Interviewer: How does a binder grip a mostly helical surface where acidic and polar side chains lie beside exposed hydrophobic ones? That is the problem at this site on a TlpA family protein disulfide reductase from Carboxylicivirga.

The target sequence is: MLAQEVENITISQLKERVAAGADTLYVINFWATWCHPCVEELPIFESDEVQQLGSNLKVLLVSLDFKSQKEKQLLPFLSKRQIKPEVVLLDERNPNEWIDKIDATWSGAIPATVVYHQKKKAFHEGEMDVPSLLELISNVQ

The starting nanobody is: EVQLVESGGGLVQAGESLRLSCAASGSISKIVYMGWYRQPPGKQREGVAAIYSNGIINYAESVKGRFAISKANAKNTVYLQMNSLRPEDTAVYYCKVVSKKGEYWGQGTQVTVSS

Predicted complex (target, then binder):
Amino acid sequence: MLAQEVENITISQLKERVAAGADTLYVINFWATWCHPCVEELPIFESDEVQQLGSNLKVLLVSLDFKSQKEKQLLPFLSKRQIKPEVVLLDERNPNEWIDKIDATWSGAIPATVVYHQKKKAFHEGEMDVPSLLELISNVQ
Amino acid sequence: EVQLVESGGGLVQAGESLRLSCAASGSISKIVYMGWYRQPPGKQREGVAAIYSNGIINYAESVKGRFAISKANAKNTVYLQMNSLRPEDTAVYYCKVVSKKGEYWGQGTQVTVSS
Repeated sequence: MLAQEVENITISQLKERVAAGADTLYVINFWATWCHPCVEELPIFESDEVQQLGSNLKVLLVSLDFKSQKEKQLLPFLSKRQIKPEVVLLDERNPNEWIDKIDATWSGAIPATVVYHQKKKAFHEGEMDVPSLLELISNVQ
Repeated sequence: EVQLVESGGGLVQAGESLRLSCAASGSISKIVYMGWYRQPPGKQREGVAAIYSNGIINYAESVKGRFAISKANAKNTVYLQMNSLRPEDTAVYYCKVVSKKGEYWGQGTQVTVSS
């Protein structure tokens, strides 16, 4: 079984990807393997109702696990849980410098989810379920 | 609590139409999604059509142009108009409703399309 490849990504690179994606509905979730509520909510991003939003949907799971733990913790976790959405590892050194670039109201606590569509943005800090995720998405459509 | 009542299934010949309905009853919280799924014989359940609270509608590629989803807002009812039916549309069809308080499935209704 081939291990999932996980790209390291900066916030600037993340924002460039969103900007390049014109009509794409981005659902971006900040999480870590050590964050119990993050892990419990992960299935909502693969829910049928969310996936039925169409081919222009992109779910991106942004891990805050340490880079040094990618091979021994993150990659085995993704394989054991059969995580299907794309996962990237955040490559930022100082949280105080990048958290506000996502949303000025964000305390930095995870889980947190931001959605982007056609220059609209909506942000939520904390656990979600499928109904609340669908409502967050509706704010950018 | 929400209960789903499905109706409209049956046996038809290829080229014919059926209209499925699914009424959500009980004390209703805000509904954010209503949709139809189907499970063909020996296959996994697959999404067919969805309507979201903001009015967005999506269809599976195999049914676009033939099926139409709609809702009656006052009755918390979702419909699936199925035109130009084909043998490959044979399946048990399920209604699903997602509300702020939970996810609910109907019991399923059989649609059989003979050639």

Designer: Every structure and effect on binding here comes from computation, not laboratory measurement. Numbering is sequential along each chain, with no antibody scheme.

Initially, the binder's Tyr33, Tyr37, Tyr52 and Asn58 meet the target stretch from Asp48 to Leu53, and its Val32 rests on target Pro131, Leu134 and Glu135. Binder Lys30 and Lys96 form salt bridges with target Glu135 and Glu49, respectively. Each design alters the incumbent, the best binder so far, and is compared with it.

Interviewer: Would you expect Asn54Thr to help this binder engage the target?

Designer: No, predicted engagement seems unaffected. In CDR2, threonine keeps asparagine's contact with target Ser138 but drops its hydrogen bond to Gln141, and binder Asn58 leaves target Leu53. That hydrogen bond appears to matter little. The starting design stays.

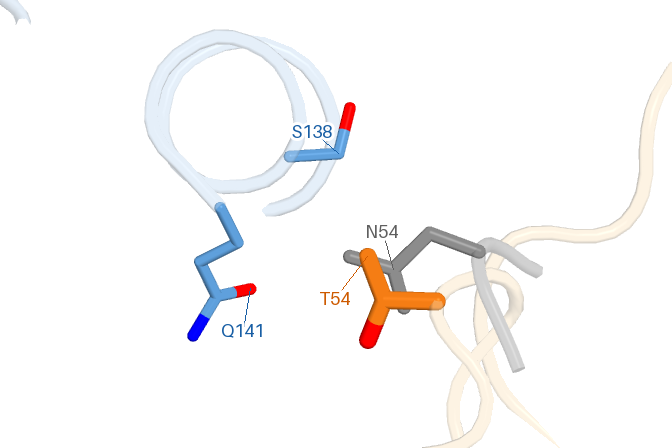
Asn54Thr beside target Ser138 and Gln141, with the old side chain gray, the new one orange and target residues blue. Dashes in these pictures mark polar contacts in a single prediction; the text counts only contacts that most of the models share.

Interviewer: What is the net effect of Tyr33Gly/Val98Ile?

Designer: A large predicted loss in binding. In CDR1, Tyr33 lies against target Glu49 and hydrogen-bonds to Gln52, while Val98 in CDR3 touches target Glu49 and Pro131. The variant cannot be placed reliably. Removing the ring plausibly leaves a gap, but the bulkier isoleucine may contribute.

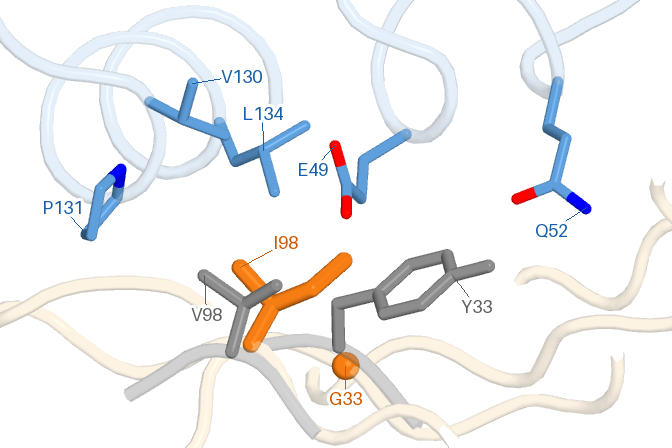
Tyr33Gly/Val98Ile laid onto the incumbent's pose, near target Glu49, Gln52 and Pro131.

Interviewer: Should Asn54Ser/Ser99Ala bind worse than the incumbent?

Designer: No, it is predicted to bind better, and becomes the incumbent. Ser54 retains the contact with target Ser138 and the hydrogen bond to Gln141. CDR3 position 99 only grazes target Pro131 either way, and binder Asn58 loses contact with target Leu53. These contacts do not explain the gain.

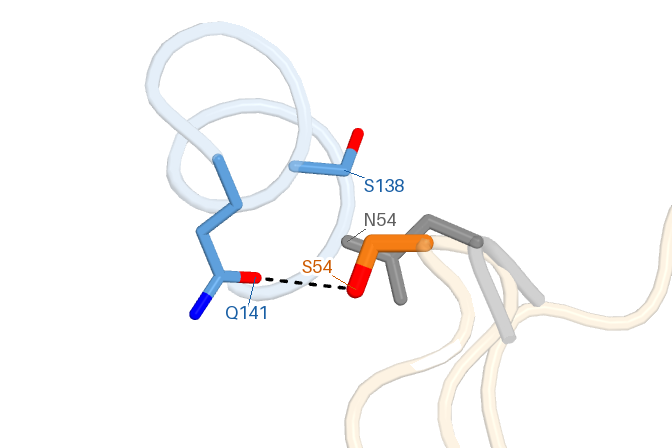
Asn54Ser with target Ser138 and Gln141.

Interviewer: Would you expect Ser53Pro to help?

Designer: No, it is expected to hinder engagement. This CDR2 serine hardly reaches target Ser138, and the variant's pose is uncertain. Proline restricts the backbone and removes an amide hydrogen, so the cost may lie in loop shape.

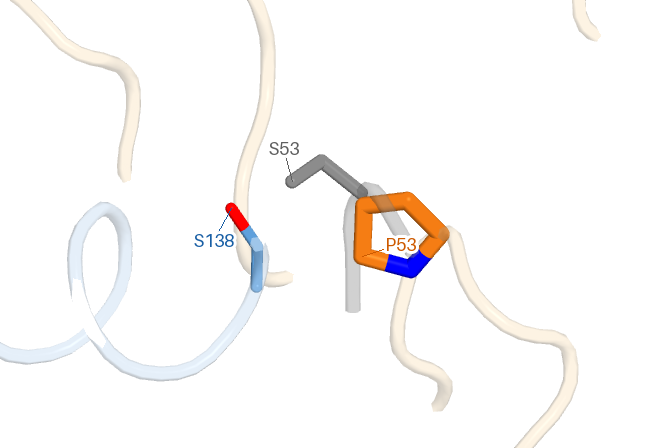
Ser53Pro beside target Ser138.

Interviewer: What does Tyr33Arg/Ser53Val do to binding overall?

Designer: The prediction is a large loss. No dependable pose shows what replaces Tyr33's contacts with target Glu49 and Gln52. Arginine complements an acid in charge, but may be a poor substitute for an aromatic ring. The valine's share is unknown.

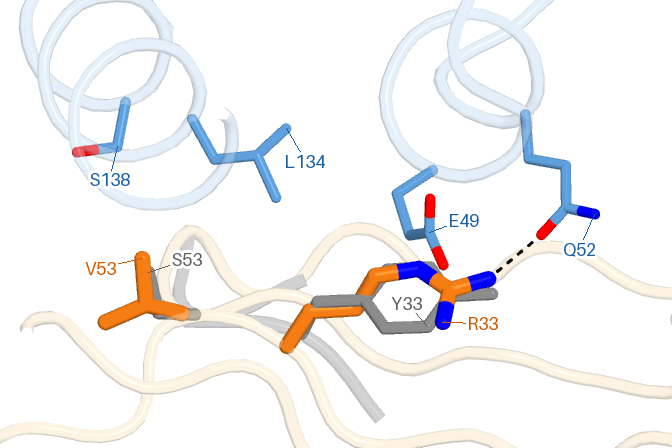
Tyr33Arg/Ser53Val with target Glu49, Gln52, Leu134 and Ser138.

Interviewer: Should Val32Phe bind worse than the incumbent?

Designer: No, it is predicted to bind far better, and is carried forward. In the incumbent, this CDR1 valine touches target Pro131 and Leu134; phenylalanine lies against Leu134 and Glu135. Binder Tyr33 now reaches target Leu134 too, and binder Val98 reaches target Val130.

Meanwhile, the binder's framework Tyr37 switches its hydrogen bond from target Gln52 to Glu49, and binder Lys30 loses its salt bridge. I infer that fuller coverage of the hydrophobic patch outweighs that lost charge pair.

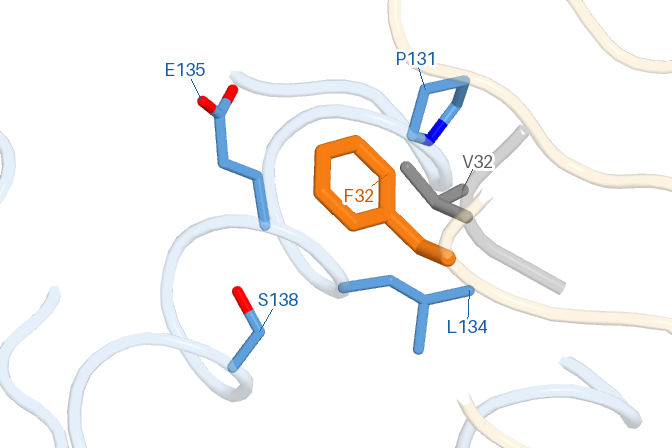
Val32Phe with target Pro131, Leu134, Glu135 and Ser138.

Interviewer: Would Tyr33Phe/Glu103Ala help engagement?

Designer: No, it is expected to hinder it severely. Phe33 keeps contact with target Glu49 but loses Leu134 and Gln52, hydrogen bond included. In CDR3, Ala103 removes a like charge near target Glu49, but also gives up glutamate's packing against Val130 and Pro131. The tyrosine hydroxyl may matter, though either substitution could be responsible.

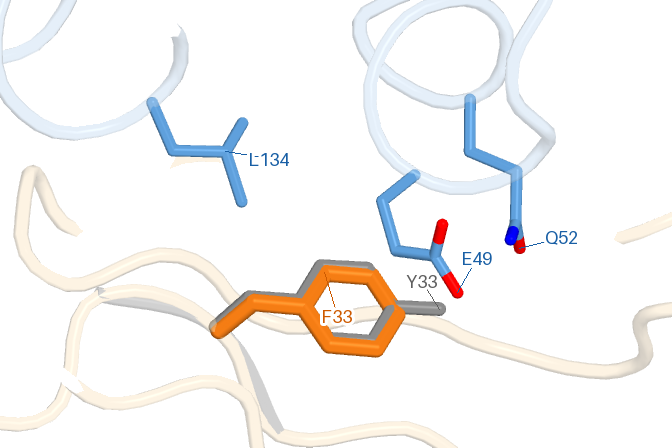
Tyr33Phe with target Glu49, Gln52 and Leu134.

Interviewer: What is the net effect of Ser53Ile/Ile56Lys?

Designer: A predicted gain, making this the incumbent. Both sit in CDR2. Position 53 still only brushes target Ser138. Ile56 scarcely meets target Leu53 and Gln141, whereas lysine lies against Leu53 and hydrogen-bonds to its backbone. A long carbon chain tipped with a donor can do both jobs, which suggests an explanation, but neither substitution is tested alone.

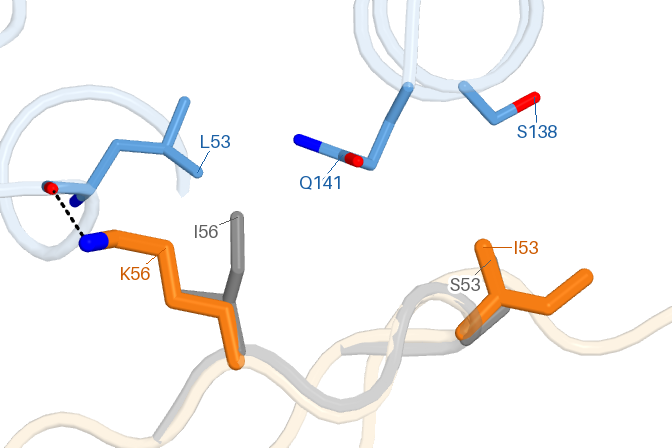
Ser53Ile/Ile56Lys with target Leu53, Ser138 and Gln141.

Interviewer: Should Tyr33Ile bind worse than that design?

Designer: Yes, far worse by prediction. Tyrosine spans target Glu49, Gln52 and Leu134, and the isoleucine variant has no trustworthy pose. As a single substitution, this isolates position 33: hydrophobicity alone seems unable to replace a flat ring bearing a hydrogen-bonding group.

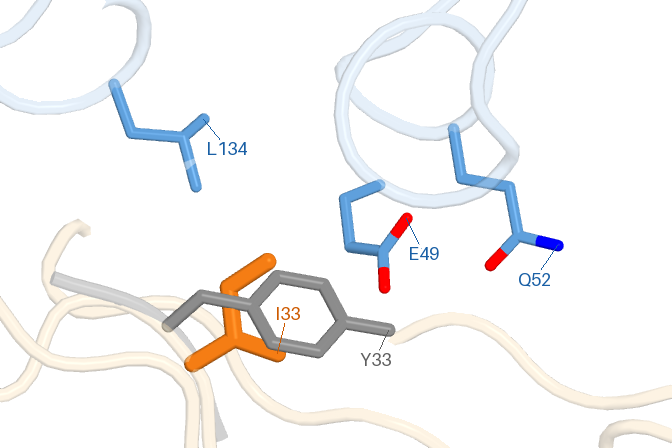
Tyr33Ile with target Glu49, Gln52 and Leu134.

Interviewer: Would you expect Lys96Arg/Lys100Leu to help?

Designer: No, modelled engagement falls sharply. In the incumbent, these CDR3 lysines form salt bridges with target Glu49 and Glu135, respectively. Leucine cannot pair with an acid, and arginine keeps the charge but changes its geometry. Either could hurt, and the variant's contacts are unresolved.

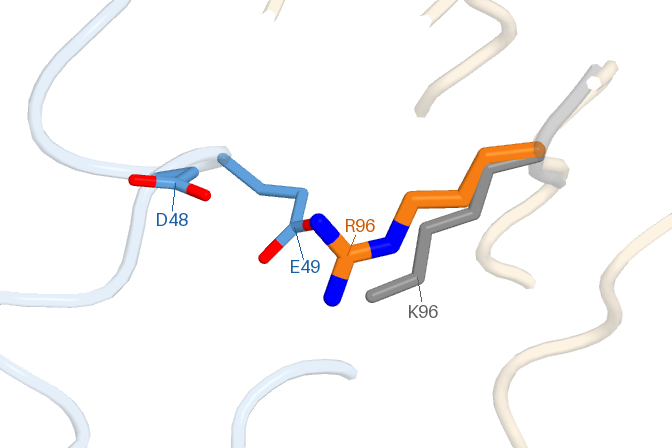
Lys96Arg laid onto the incumbent's pose, beside target Asp48 and Glu49.

Interviewer: Where does Phe32Lys/Ala99Leu leave binding?

Designer: At a large predicted loss, with no reliable placement. Lysine removes the ring covering target Leu134, and any attraction to neighboring Glu135 apparently fails to rescue the design. Leucine also adds bulk where alanine just skims target Pro131, so the blame cannot be divided.

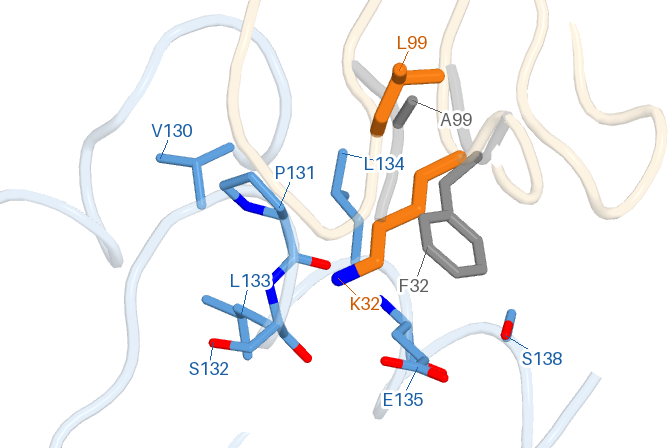
Phe32Lys/Ala99Leu laid onto the incumbent's pose, near target Pro131, Leu134 and Glu135.

Interviewer: Should Ser54Trp/Glu103Lys bind worse than the incumbent?

Designer: No, predicted binding is about the same, so the incumbent stays. Ser54 by now only grazes target Gln141, while tryptophan reaches Leu53, Ile137, Ser138 and Gln141. Binder Lys103 turns a like-charge encounter with target Glu49 into a salt bridge, keeping contact with Val130 but not Pro131.

Among other rearrangements, however, target Glu49 loses its hydrogen bond from binder Tyr37 and its packing with binder Lys96. Gains and losses may cancel: attractive new contacts need not improve the whole interface.

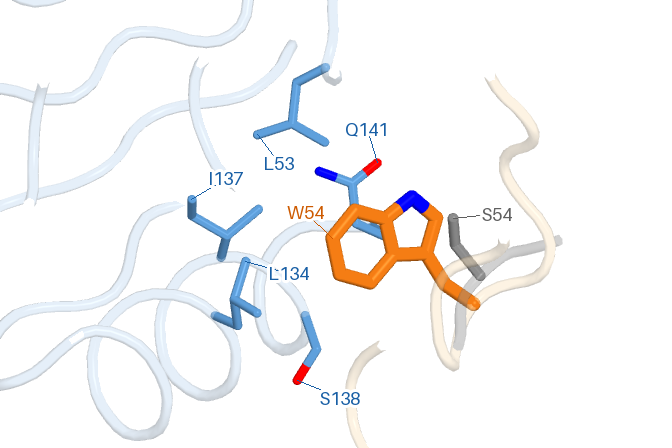
Ser54Trp with target Leu53, Ile137, Ser138 and Gln141.

Interviewer: Would Tyr52Gly help the binder engage?

Designer: No, it is predicted to hinder engagement greatly. This CDR2 tyrosine hydrogen-bonds to the backbone of target Glu49 and Leu53 and rests against Gln52 and Leu53. Glycine keeps only a faint touch on Gln52. Binder Ile53 picks up target Leu134 and Ile137, but that seems a poor exchange for an anchor to the backbone.

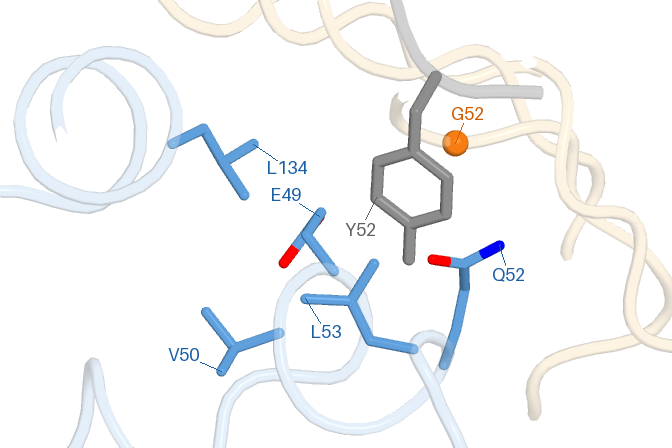
Tyr52Gly with target Glu49, Gln52 and Leu53.

Interviewer: What is the net effect of Phe32Val?

Designer: A large loss in computed binding. Valine returns to target Pro131 and Leu134, and binder Lys30 regains its salt bridge to target Glu135. But binder Val98 loses target Val130 and Leu134, and binder Glu103 also leaves Val130. The reversal suggests that phenylalanine supports packing beyond its own contacts.

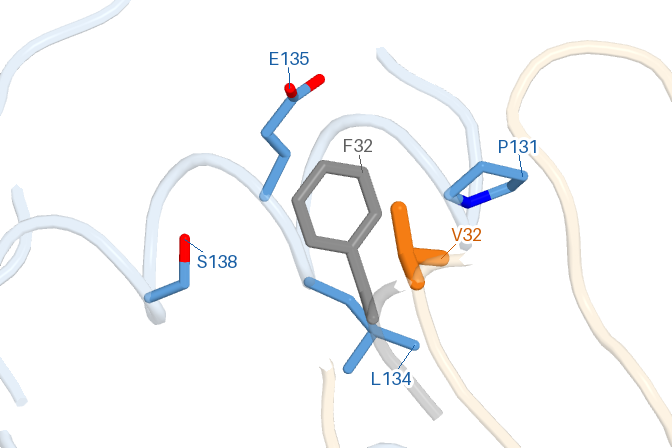
Phe32Val with target Pro131, Leu134, Glu135 and Ser138.

Interviewer: Should Phe32Val/Gly102Lys bind worse than the incumbent?

Designer: Yes, it is expected to bind far worse. The pose shifts, with Val32 against target Leu134, Glu135 and Ser138. Binder Lys30 gains hydrogen bonds to target Ser138 and Asn139, but binder Tyr33 and Tyr37 lose target Gln52 and Asp48, respectively. In CDR3, Lys102 hardly meets target Pro131, like the glycine it replaces, and apparently cannot offset the missing ring.

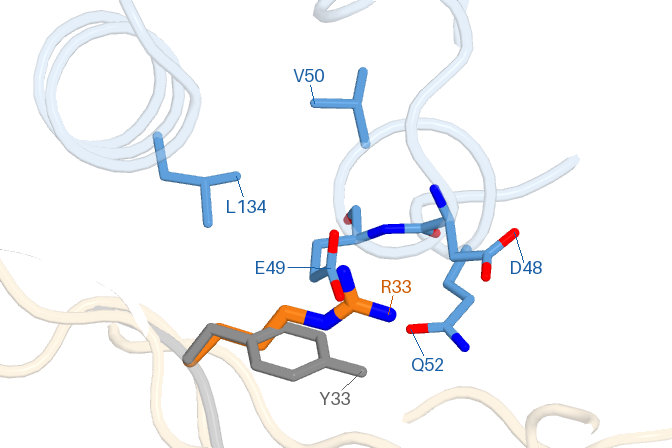
Tyr33Arg laid onto the incumbent's pose, near target Glu49, Gln52 and Leu134.

Interviewer: And would Tyr33Arg/Asn58Thr, the design that precedes that one, help engagement?

Designer: No, it is predicted to hinder it severely, and its pose is uncertain. Both original residues hold target Gln52, with Asn58 in CDR2 hydrogen-bonding to its backbone. The result fits the other substitutions of binder Tyr33, although threonine's shorter reach may contribute. As with Phe32Val/Gly102Lys, the incumbent stays.

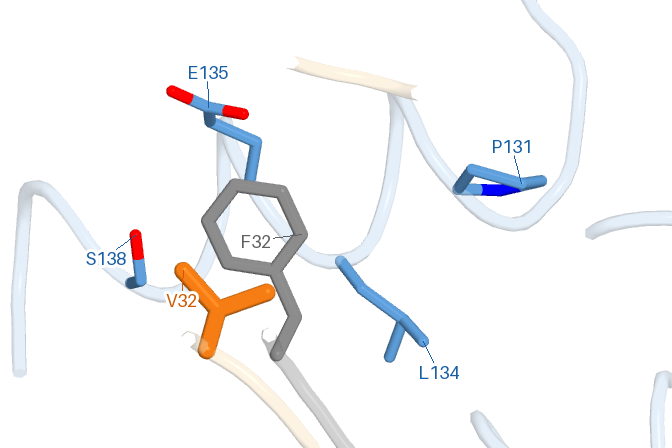
Phe32Val, from Phe32Val/Gly102Lys, with target Pro131, Leu134, Glu135 and Ser138.

Interviewer: What is the net effect of Tyr52Phe/Val98Ala?

Designer: A large predicted loss, without a dependable pose. Phenylalanine lacks the hydroxyl that presumably bonds to the backbone of target Glu49 and Leu53. Alanine shortens a side chain that covers target Val130, Pro131 and Leu134. Both are plausible costs, and this design cannot separate them.

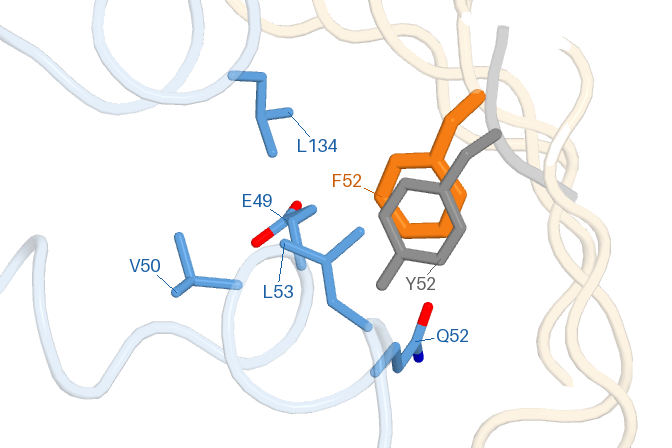
Tyr52Phe with target Glu49, Gln52 and Leu53.

Interviewer: Which design is best overall?

Designer: The one carrying Val32Phe/Ser53Ile/Asn54Ser/Ile56Lys/Ser99Ala. It is predicted to bind far better than the start, and its interface is modelled with confidence.

Its sequence is: EVQLVESGGGLVQAGESLRLSCAASGSISKIFYMGWYRQPPGKQREGVAAIYISGKINYAESVKGRFAISKANAKNTVYLQMNSLRPEDTAVYYCKVVAKKGEYWGQGTQVTVSS

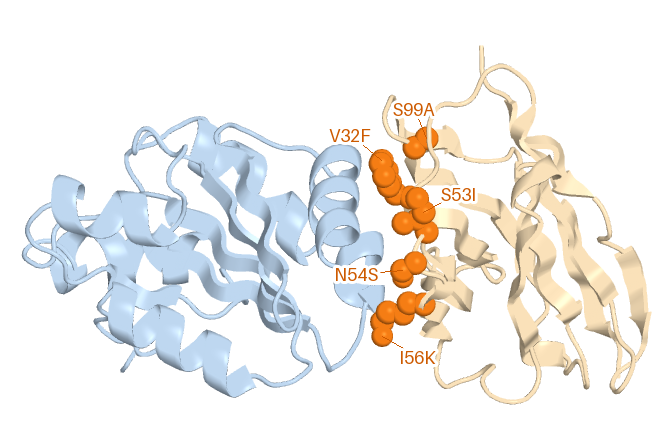
The whole final complex, with the target pale blue, the binder pale orange and side chains that differ from the start as orange spheres.

Interviewer: What does this target want from a binder?

Designer: The predictions favor aromatic side chains at binder positions 32, 33 and 52, each supported by a single substitution. Phe32 covers target Leu134, Tyr33 links that patch to target Glu49 and Gln52, and Tyr52 hydrogen-bonds to the target backbone.

With less certainty, because the evidence comes from paired substitutions, they favor binder lysines at 96 and 100 facing the target's glutamates, valine at 98 on the hydrophobic patch, and Lys56 and Asn58 reaching the target backbone. Binder position 54 appears tolerant of both small and large side chains.

They argue against proline at binder position 53, against shrinking the aromatics or trading them for charges, and, more tentatively, against removing the tyrosine hydroxyls. Although the site is acidic, they favor preserving this packing over simply adding positive charge.